A methionine sits in a loop between two helices of this target, a DUF4375 domain-containing protein, offering a flexible, oily side chain on a surface rich in acidic residues. The binder facing it is a 67-residue minibinder. All structures and outcomes here come from computational prediction, and none has been measured.

Target sequence: MKYVAIDEQDEKGFEEYIESLKKSGMELSEEEIQEIKNDINDQVAFCLMNNDKKFDEIFEKVSEINEEAYLNGYGWAALIESYLENNYPELYEDYDSDPEAGGYVGRYFGNTKENWEKIQKVTEIVEDLIENEDKIYKYIEENGDDIFWDSF

Starting binder sequence: QDYYKGYGNAALIEEFASQGPSEEKLREVADFAMEAREFLMRLGLTKKRIDELLESKIKAKMEEVRQ

Modelled complex:
């Protein structure tokens, strides 16, 4: 996937991110590092790769379609949750969004086989929306006034 | 200068801003917090856990830039 990344929970990836935090000047104890690891291993999650130029293009076009659709991380949460609730209610159930202005994470709590299957489906759906952005524009044209864009 | 308000810990940074730091010092603290949050988010930590972990780290950064 190009625009969506599932957390594979691999040791090398974890160590690389921890090293990056330390290089940015953050002090992390071994206890803090272990707590972080325990937290991420008790869920299944994905993030948007939102530093890609594609996200800037979608942001600009969406703003033209609906002035309330500010597609930062909070906007993505509103869009994804609305889309899942309407089209994939079984995936919407227990789905958790964790947005910020600069990023978005979607997750299911619990490291279960069922949740791995669900997150794979959600990421395929979201990747397809971003690859075929006209689907996003059409969805917002038709449903945008019923979406709570600024819930925070 | 509201670039940090869309992130967790914004209340803590707002409190620091109210103490009258230079724009450069405020930006330094906010950039530290936002960059750290980005890495922790990509690791998969929840916003709540990121807020809890970073509170002391951001306060330490505030103290560092005050000197």
């Amino acid at each position: 996937m190009k625009y969506v990344a599932i957390d594979e929970q691999d040791e090398k990836g974890f160590e690389e991110y921890i090293e990056s935090l330390k290089k940015s000047g953050m002090e992390l104890s071994e206890e803090e590092i272990q707590e972080i690891k325990n937290d991420i291993n008790d869920q299944v999650a994905f993030c948007l790769m939102n530093n890609d130029k594609k996200f800037d293009e979608i942001f600009e076009k969406v703003s033209e379609i609906n002035e309330e659709a500010y597609l930062n991380g909070y906007g993505w949460a509103a869009l994804i949750e609305s889309y899942l609730e309407n089209n994939y209610p079984e995936l919407y159930e227990d789905y958790d969004s964790d947005p910020e202005a600069g990023g978005y994470v979607g997750r299911y709590f619990g490291n279960t086989k069922e949740n791995w299957e669900k997150i794979q489906k959600v990421t395929e759906i979201v990747e397809d929306l971003i690859e075929n952005e006209d689907k996003i524009y059409k969805y917002i044209e038709e449903n945008g006034d019923d979406i709570f864009w600024d819930s925070f | 200068q509201d670039y940090y308000k869309g992130y967790g810990n914004a209340a803590l940074i707002e409190e620091f801003a109210s103490q009258g730091p230079s724009e450069e010092k405020l930006r330094e603290v906010a950039d530290f917090a936002m960059e750290a949050r980005e890495f922790l988010m990509r690791l998969g930590l929840t916003k709540k856990r990121i807020d809890e972990l970073l509170e002391s780290k951001i306060k330490a950064k505030m103290e560092e830039v005050r000197q």

That methionine is the target's M26, and the starting binder meets it with F32, L54 and K57. The binder's second helix lies against target Y17, L21 and the stretch from E100 to V105. A short loop, G44 to T46, passes target R107 and leads into the third helix, which faces the target's E32, E35 and D39. Each candidate is built on the running best, initially this design.

Do K to E at position 47, L to M at position 54 and K to L at position 57 improve predicted affinity? No, it drops sharply, and the binder cannot be placed reliably. All three sit in the third helix. K47 hydrogen-bonds to target Y74, L54 rests on M26, and K57 touches M26 while bonding to the E27 backbone and pairing with E32. Removing both lysines and adding an acid plausibly suits this acidic target poorly.

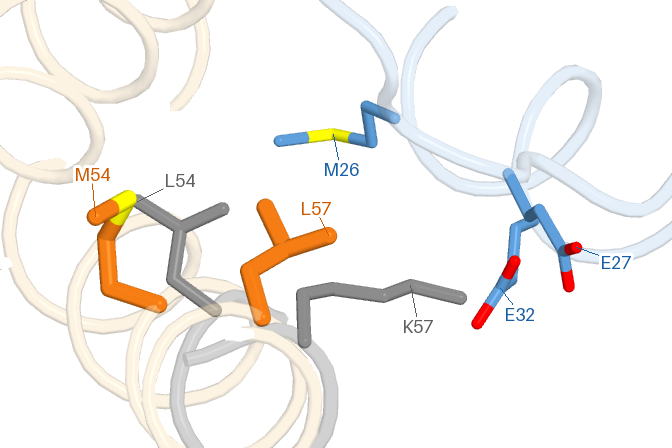
K to L at position 57 and L to M at position 54, laid onto the earlier pose, with old side chains gray, new ones orange and target M26, E27 and E32 blue. Here and below, any dashes link polar atoms that lie close in one sampled model; a bond that most other predictions lack is treated as absent in the text.

Is modelled binding enhanced by L to V at position 45 and K to R at position 47? No, it is greatly diminished, with no dependable pose. Loop residue L45 normally nestles against target I36 and I40 while its backbone bonds to R107. Valine is shorter and branches near the backbone, so it may disturb both roles. Arginine keeps the charge at 47 but may be too bulky.

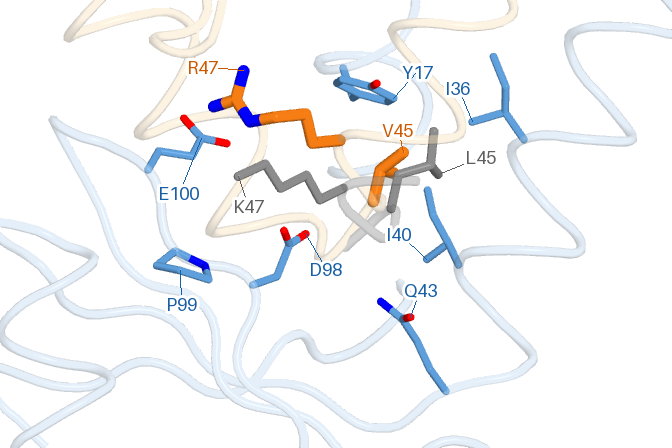
L to V at position 45 and K to R at position 47, near target I36, I40, D98 and E100.

What is the verdict on F to Y at position 32, R to K at position 37 and F to I at position 39? Strongly detrimental, by prediction. In the second helix, F32 touches target M26, R37 forms a salt bridge with E100, and F39 covers Y17, S20 and L21. The substitutions look mild, and without a trustworthy pose the contacts cannot explain the loss.

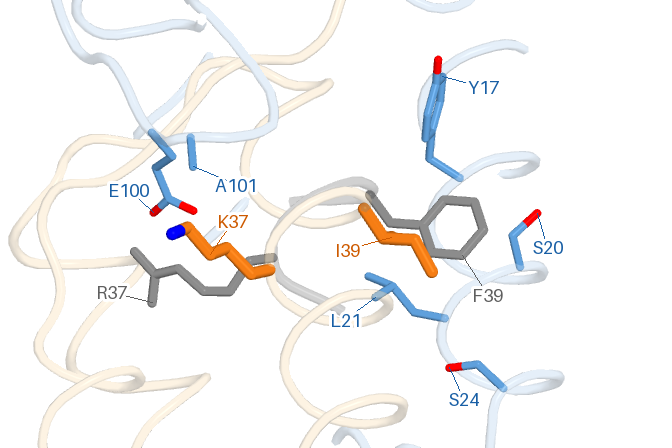
F to I at position 39 and R to K at position 37, overlaid on the earlier pose beside target Y17, L21 and E100.

Do G to D at position 6, A to Q at position 36 and F to K at position 39 do anything to binding? Yes, they are predicted to strengthen it. Where A36 only grazes the target, Q36 reaches M26. K39 keeps the contact with target L21 and adds hydrogen bonds to S24 and, through its own backbone, Y17. In the binder's early loop, D6 still bonds to target Y74 but loses the backbone bond to A101. Binder L40 also shifts from target L21 to M26, which F32 leaves. The new second-helix contacts may account for the gain, though no substitution is tested alone. This becomes the running best.

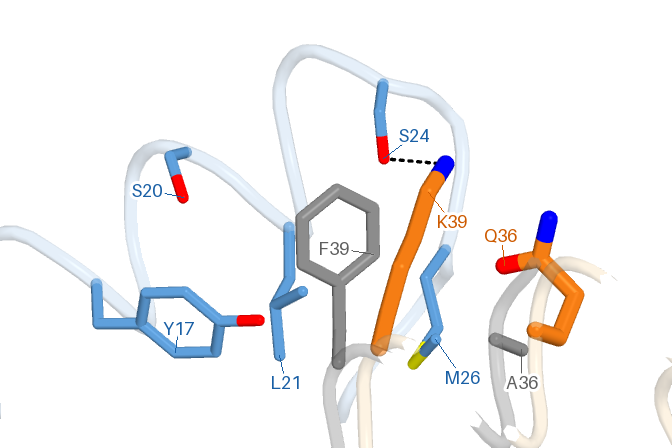
F to K at position 39 and A to Q at position 36, with target Y17, L21, S24 and M26.

Does affinity improve with G to N at position 8 and R to E at position 49? No, the computed affinity falls steeply. G8 only brushes target E100, and N8 finds no lasting partner. The likelier cause is in the third helix, where R49 forms salt bridges with target E35 and D39. Glutamate gives these up and puts a negative charge beside D39.

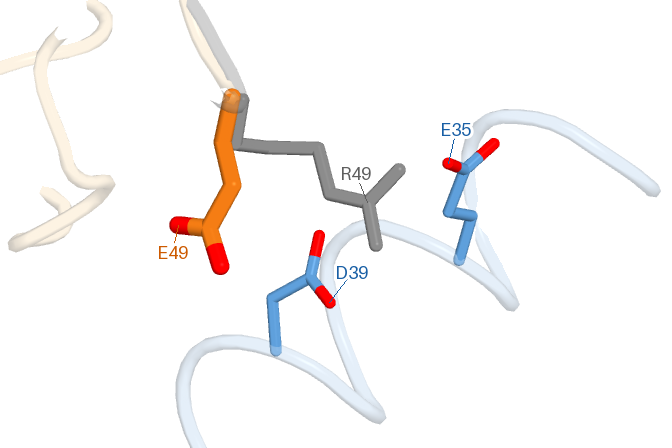
R to E at position 49, facing target E35 and D39.

Is binding enhanced by Q to V at position 36, L to D at position 45 and R to A at position 49? No, it is predicted to be much weaker, and no convincing pose emerges. The candidate shortens the side chain that reaches target M26, swaps the leucine against I36 for an acid, and removes the arginine paired with E35 and D39. Any of these could hurt.

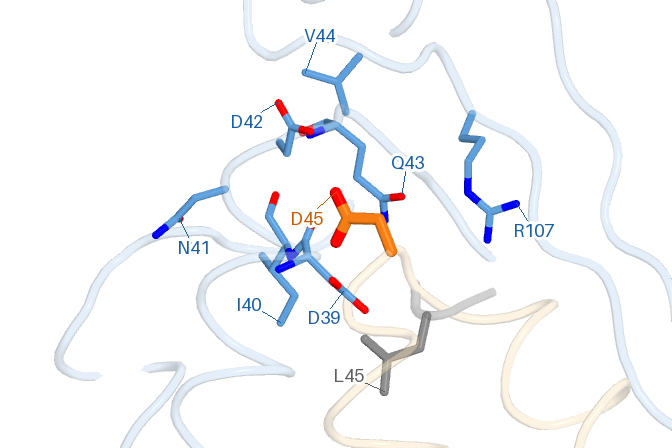
L to D at position 45, laid onto the earlier pose near target D39, I40, Q43 and R107.

And the verdict on Y to S at position 7, L to F at position 43 and R to F at position 49? Detrimental in the prediction. Y7 lies against target A101 and G102 and bonds to the G102 backbone, whereas the small serine holds nothing steadily. L43, ending the second helix, touches target F14, Y17 and I40, but phenylalanine keeps only Y17. F49 lies along target E35, I36 and D39, yet such packing probably cannot replace salt bridges.

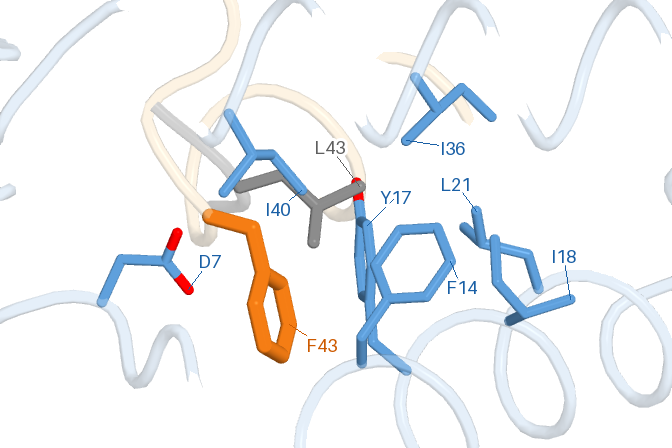
L to F at position 43, among target F14, Y17, L21 and I40.

Do D to F at position 6, Y to H at position 7 and M to E at position 41 affect binding at all? Yes, they weaken predicted binding severely and leave the pose uncertain. The first two alter the loop that meets target Y74, A101 and G102. M41, in the second helix, fits against target E100, G103, Y104 and V105, where a glutamate would probably be partly buried next to another acid.

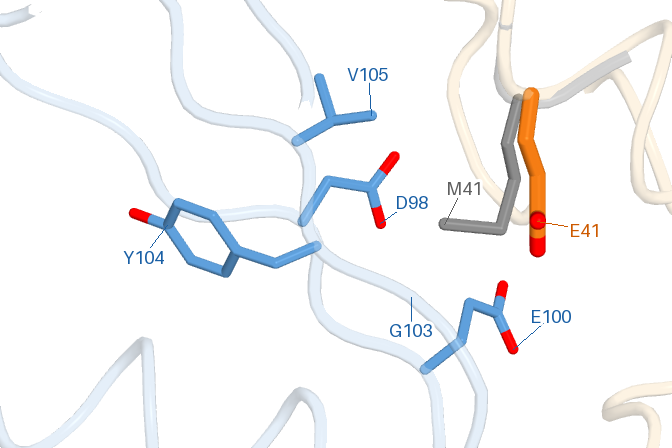
M to E at position 41, with target D98, E100, G103, Y104 and V105.

Can Y to F at position 7, M to H at position 41 and L to E at position 43 improve affinity? No, modelled affinity drops a long way. F7 loses the tyrosine's hold on target A101 and G102, suggesting that the hydroxyl matters. H41 keeps the methionine's neighbours and adds a bond to the target's D98 backbone. E43 retains target Y17 but loses F14 and I40, and sits near the like-charged D7. Binder L45 and K47 also lose their backbone bonds to R107 and D98.

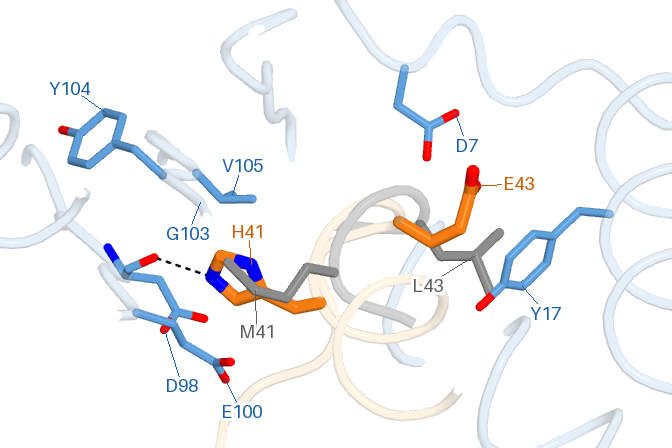
M to H at position 41 and L to E at position 43, beside target D7, Y17, D98 and V105.

Is expected binding enhanced by K to W at position 39, L to D at position 45 and K to G at position 57? No, it is heavily diminished, with no reliable placement. A bulky ring replaces the lysine bonded to target S24, and aspartate again replaces the leucine against I36. Glycine has no side chain to offer M26, E27 or E32, and may also loosen the third helix.

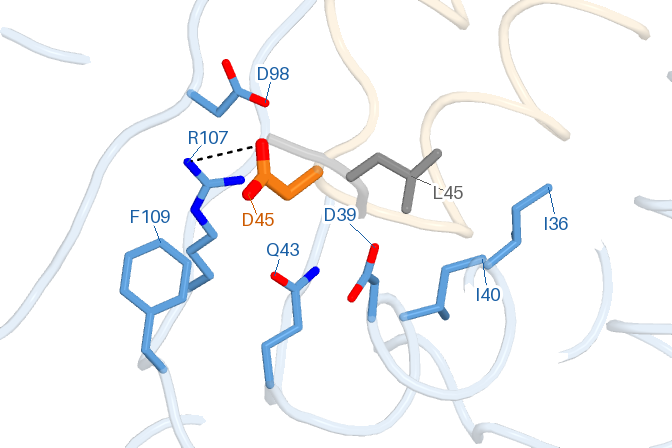
L to D at position 45, with target I36, D39, I40 and R107.

How do L to A at position 43, G to Y at position 44 and L to F at position 45 fare? They are predicted to be highly detrimental, and the pose is unresolved. G44 bonds through its backbone to target Q43 and R107, while the flanking leucines cover F14, Y17, I36 and I40. Alanine likely leaves a gap, and the two aromatic rings may crowd the turn.

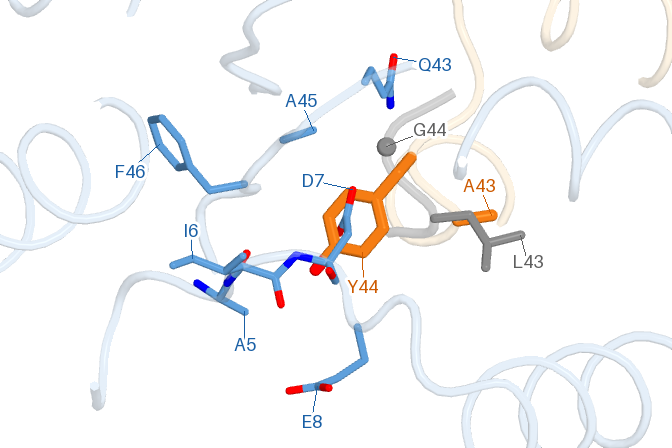
G to Y at position 44 and L to A at position 43, overlaid on the earlier pose near target D7, Q43 and A45.

Do Q to P at position 1, D to G at position 6 and A to P at position 11 make any difference? Yes, computed binding strengthens. Restoring G6 recovers the backbone-to-backbone bond with target A101, and binder Y7 and R37 gain packing against E100. Glycine's flexibility may let the loop settle closer. Position 1, at the chain's start, and position 11, in the first helix, have no stable target contact before or after, so any help from the prolines is probably indirect. All three carry forward in the running best.

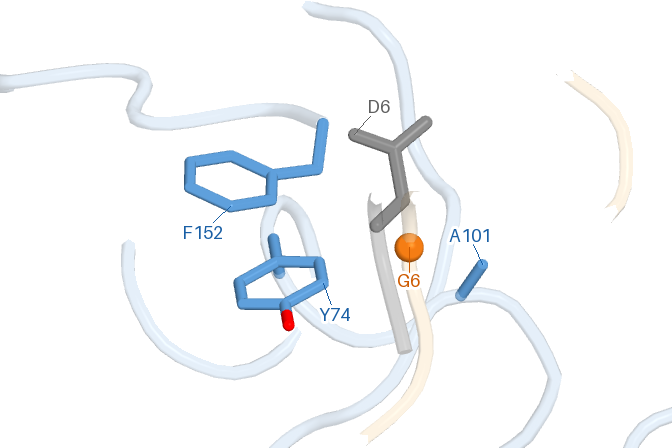
D to G at position 6, with target Y74, A101 and F152.

Does predicted affinity improve with E to R at position 38, K to Q at position 39 and L to E at position 40? No, it falls sharply, and the binder adopts a different pose. E38 has no steady partner, and R38 merely skims target A5. Q39 loses the lysine's contacts with target Y17, L21 and S24, and E40 loses the leucine's contact with M26. A charge at that oily spot is a reasonable suspect, but the altered pose blurs the blame.

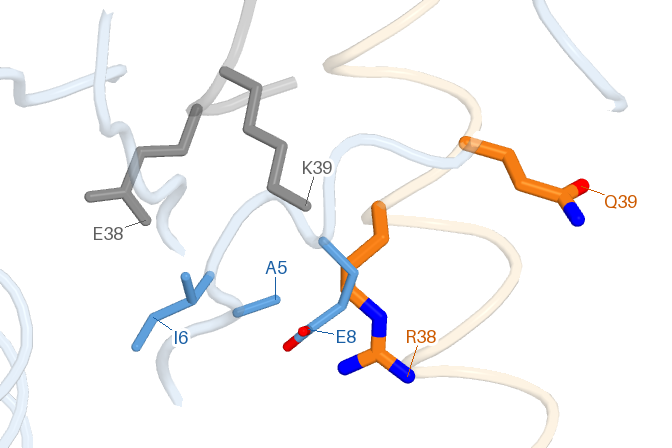
K to Q at position 39 and E to R at position 38, with the old binder laid onto the new pose near target A5, I6 and E8.

Is binding enhanced by R to V at position 37, G to A at position 44 and R to Y at position 49? No, it is greatly diminished in the prediction, which yields no credible pose. Neither replacement can form the arginines' salt bridges, from R37 to target E100 and from R49 to E35 and D39. Even alanine's methyl group might also disturb the turn beside target Q43 and R107.

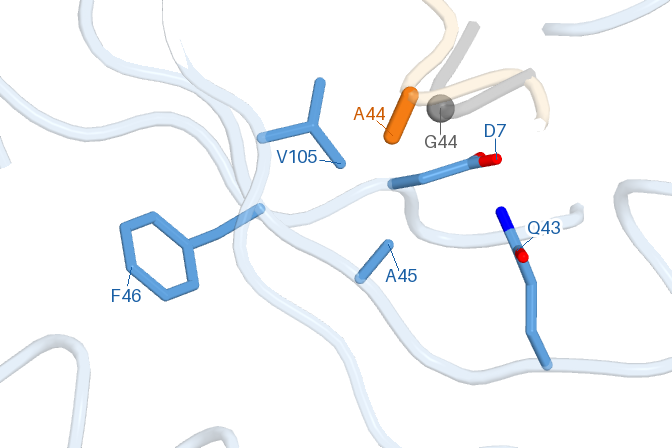
G to A at position 44, near target D7, Q43, A45 and V105.

What is the verdict on K to N at position 39 and K to N at position 47? Beneficial, as modelled. N47 gives up the lysine's bond to target Y74, but keeps its contacts with D98, P99 and E100 and adds a side-chain hydrogen bond and packing with D98. A short amide seems well matched to this strand. N39 keeps target Y17 and L21 and releases S24, whose backbone now bonds to binder Q36. Either substitution could contribute, and both join the running best.

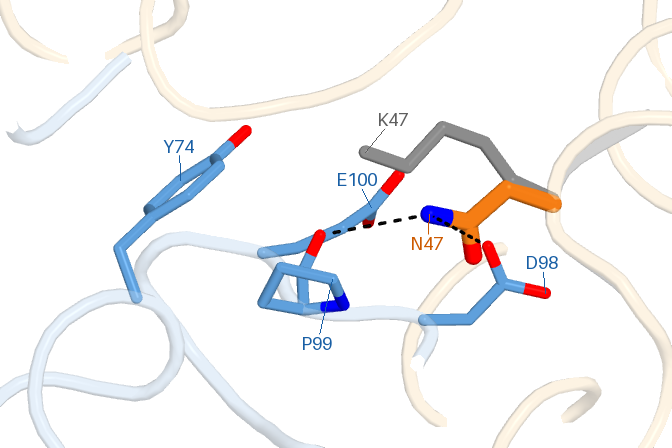
K to N at position 47, with target Y74, D98, P99 and E100.

Do F to W at position 32, N to K at position 39 and R to E at position 42 do anything to binding? Yes, they are predicted to weaken it. F32 hardly reaches target G25, whereas W32 meets M26 and bonds to the S24 backbone. K39 trades the bond to target Y17 for bonds to S20 and S24, and position 42 moves from M49 to Y17. These look like gains, but binder Q36, L40 and L43 lose their contacts with S24, M26 and F14, respectively, which may cost more.

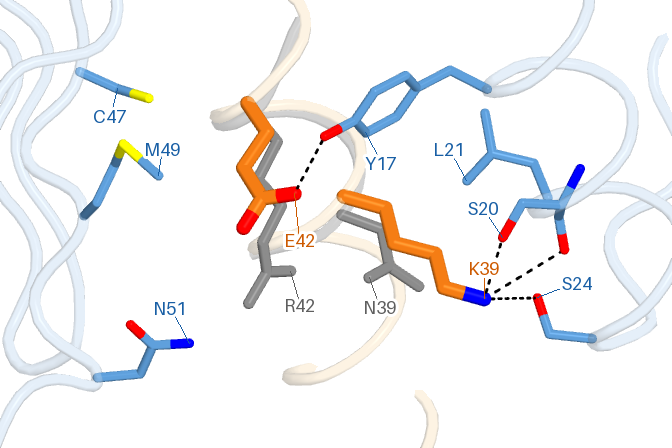
N to K at position 39 and R to E at position 42, beside target Y17, S20, S24 and M49.

The best design overall is therefore the candidate that introduces the two asparagines, and it is predicted to bind far better than the start. It carries Q to P at position 1, A to P at position 11, A to Q at position 36, F to N at position 39 and K to N at position 47.

Final binder sequence: PDYYKGYGNAPLIEEFASQGPSEEKLREVADFAMEQRENLMRLGLTNKRIDELLESKIKAKMEEVRQ

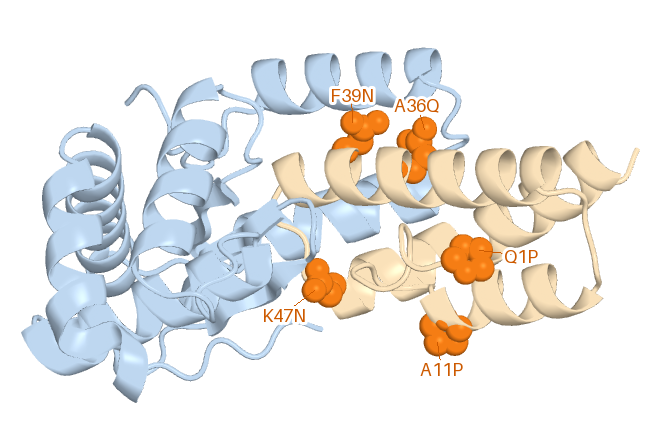
The final complex, with the target pale blue, the binder pale orange and the side chains that differ from the start as orange spheres.

So what does this target want? Because the substitutions come in groups, each preference is an inference. The predictions favor a flexible, nonpolar centre on the binder: M41 against target G103 to V105, L43 against F14 and Y17, and L45 against I36 and I40, with G44 making the turn by Q43 and R107. They favor surrounding target M26 with the long side chains of Q36, L40, L54 and K57.

Around that centre, the predictions favor positive charges at binder positions 37, 49 and 57 to pair with the target's acids, and short amides at 39 and 47 to sit by target Y17 and D98. In the early loop, they favor glycine at 6 and tyrosine at 7 for hydrogen bonds to the target's backbone. They disfavor candidates that put acids at 40, 41, 43, 45, 47 or 49, add a side chain at 44, or replace the leucines at 43 and 45 with aromatic rings.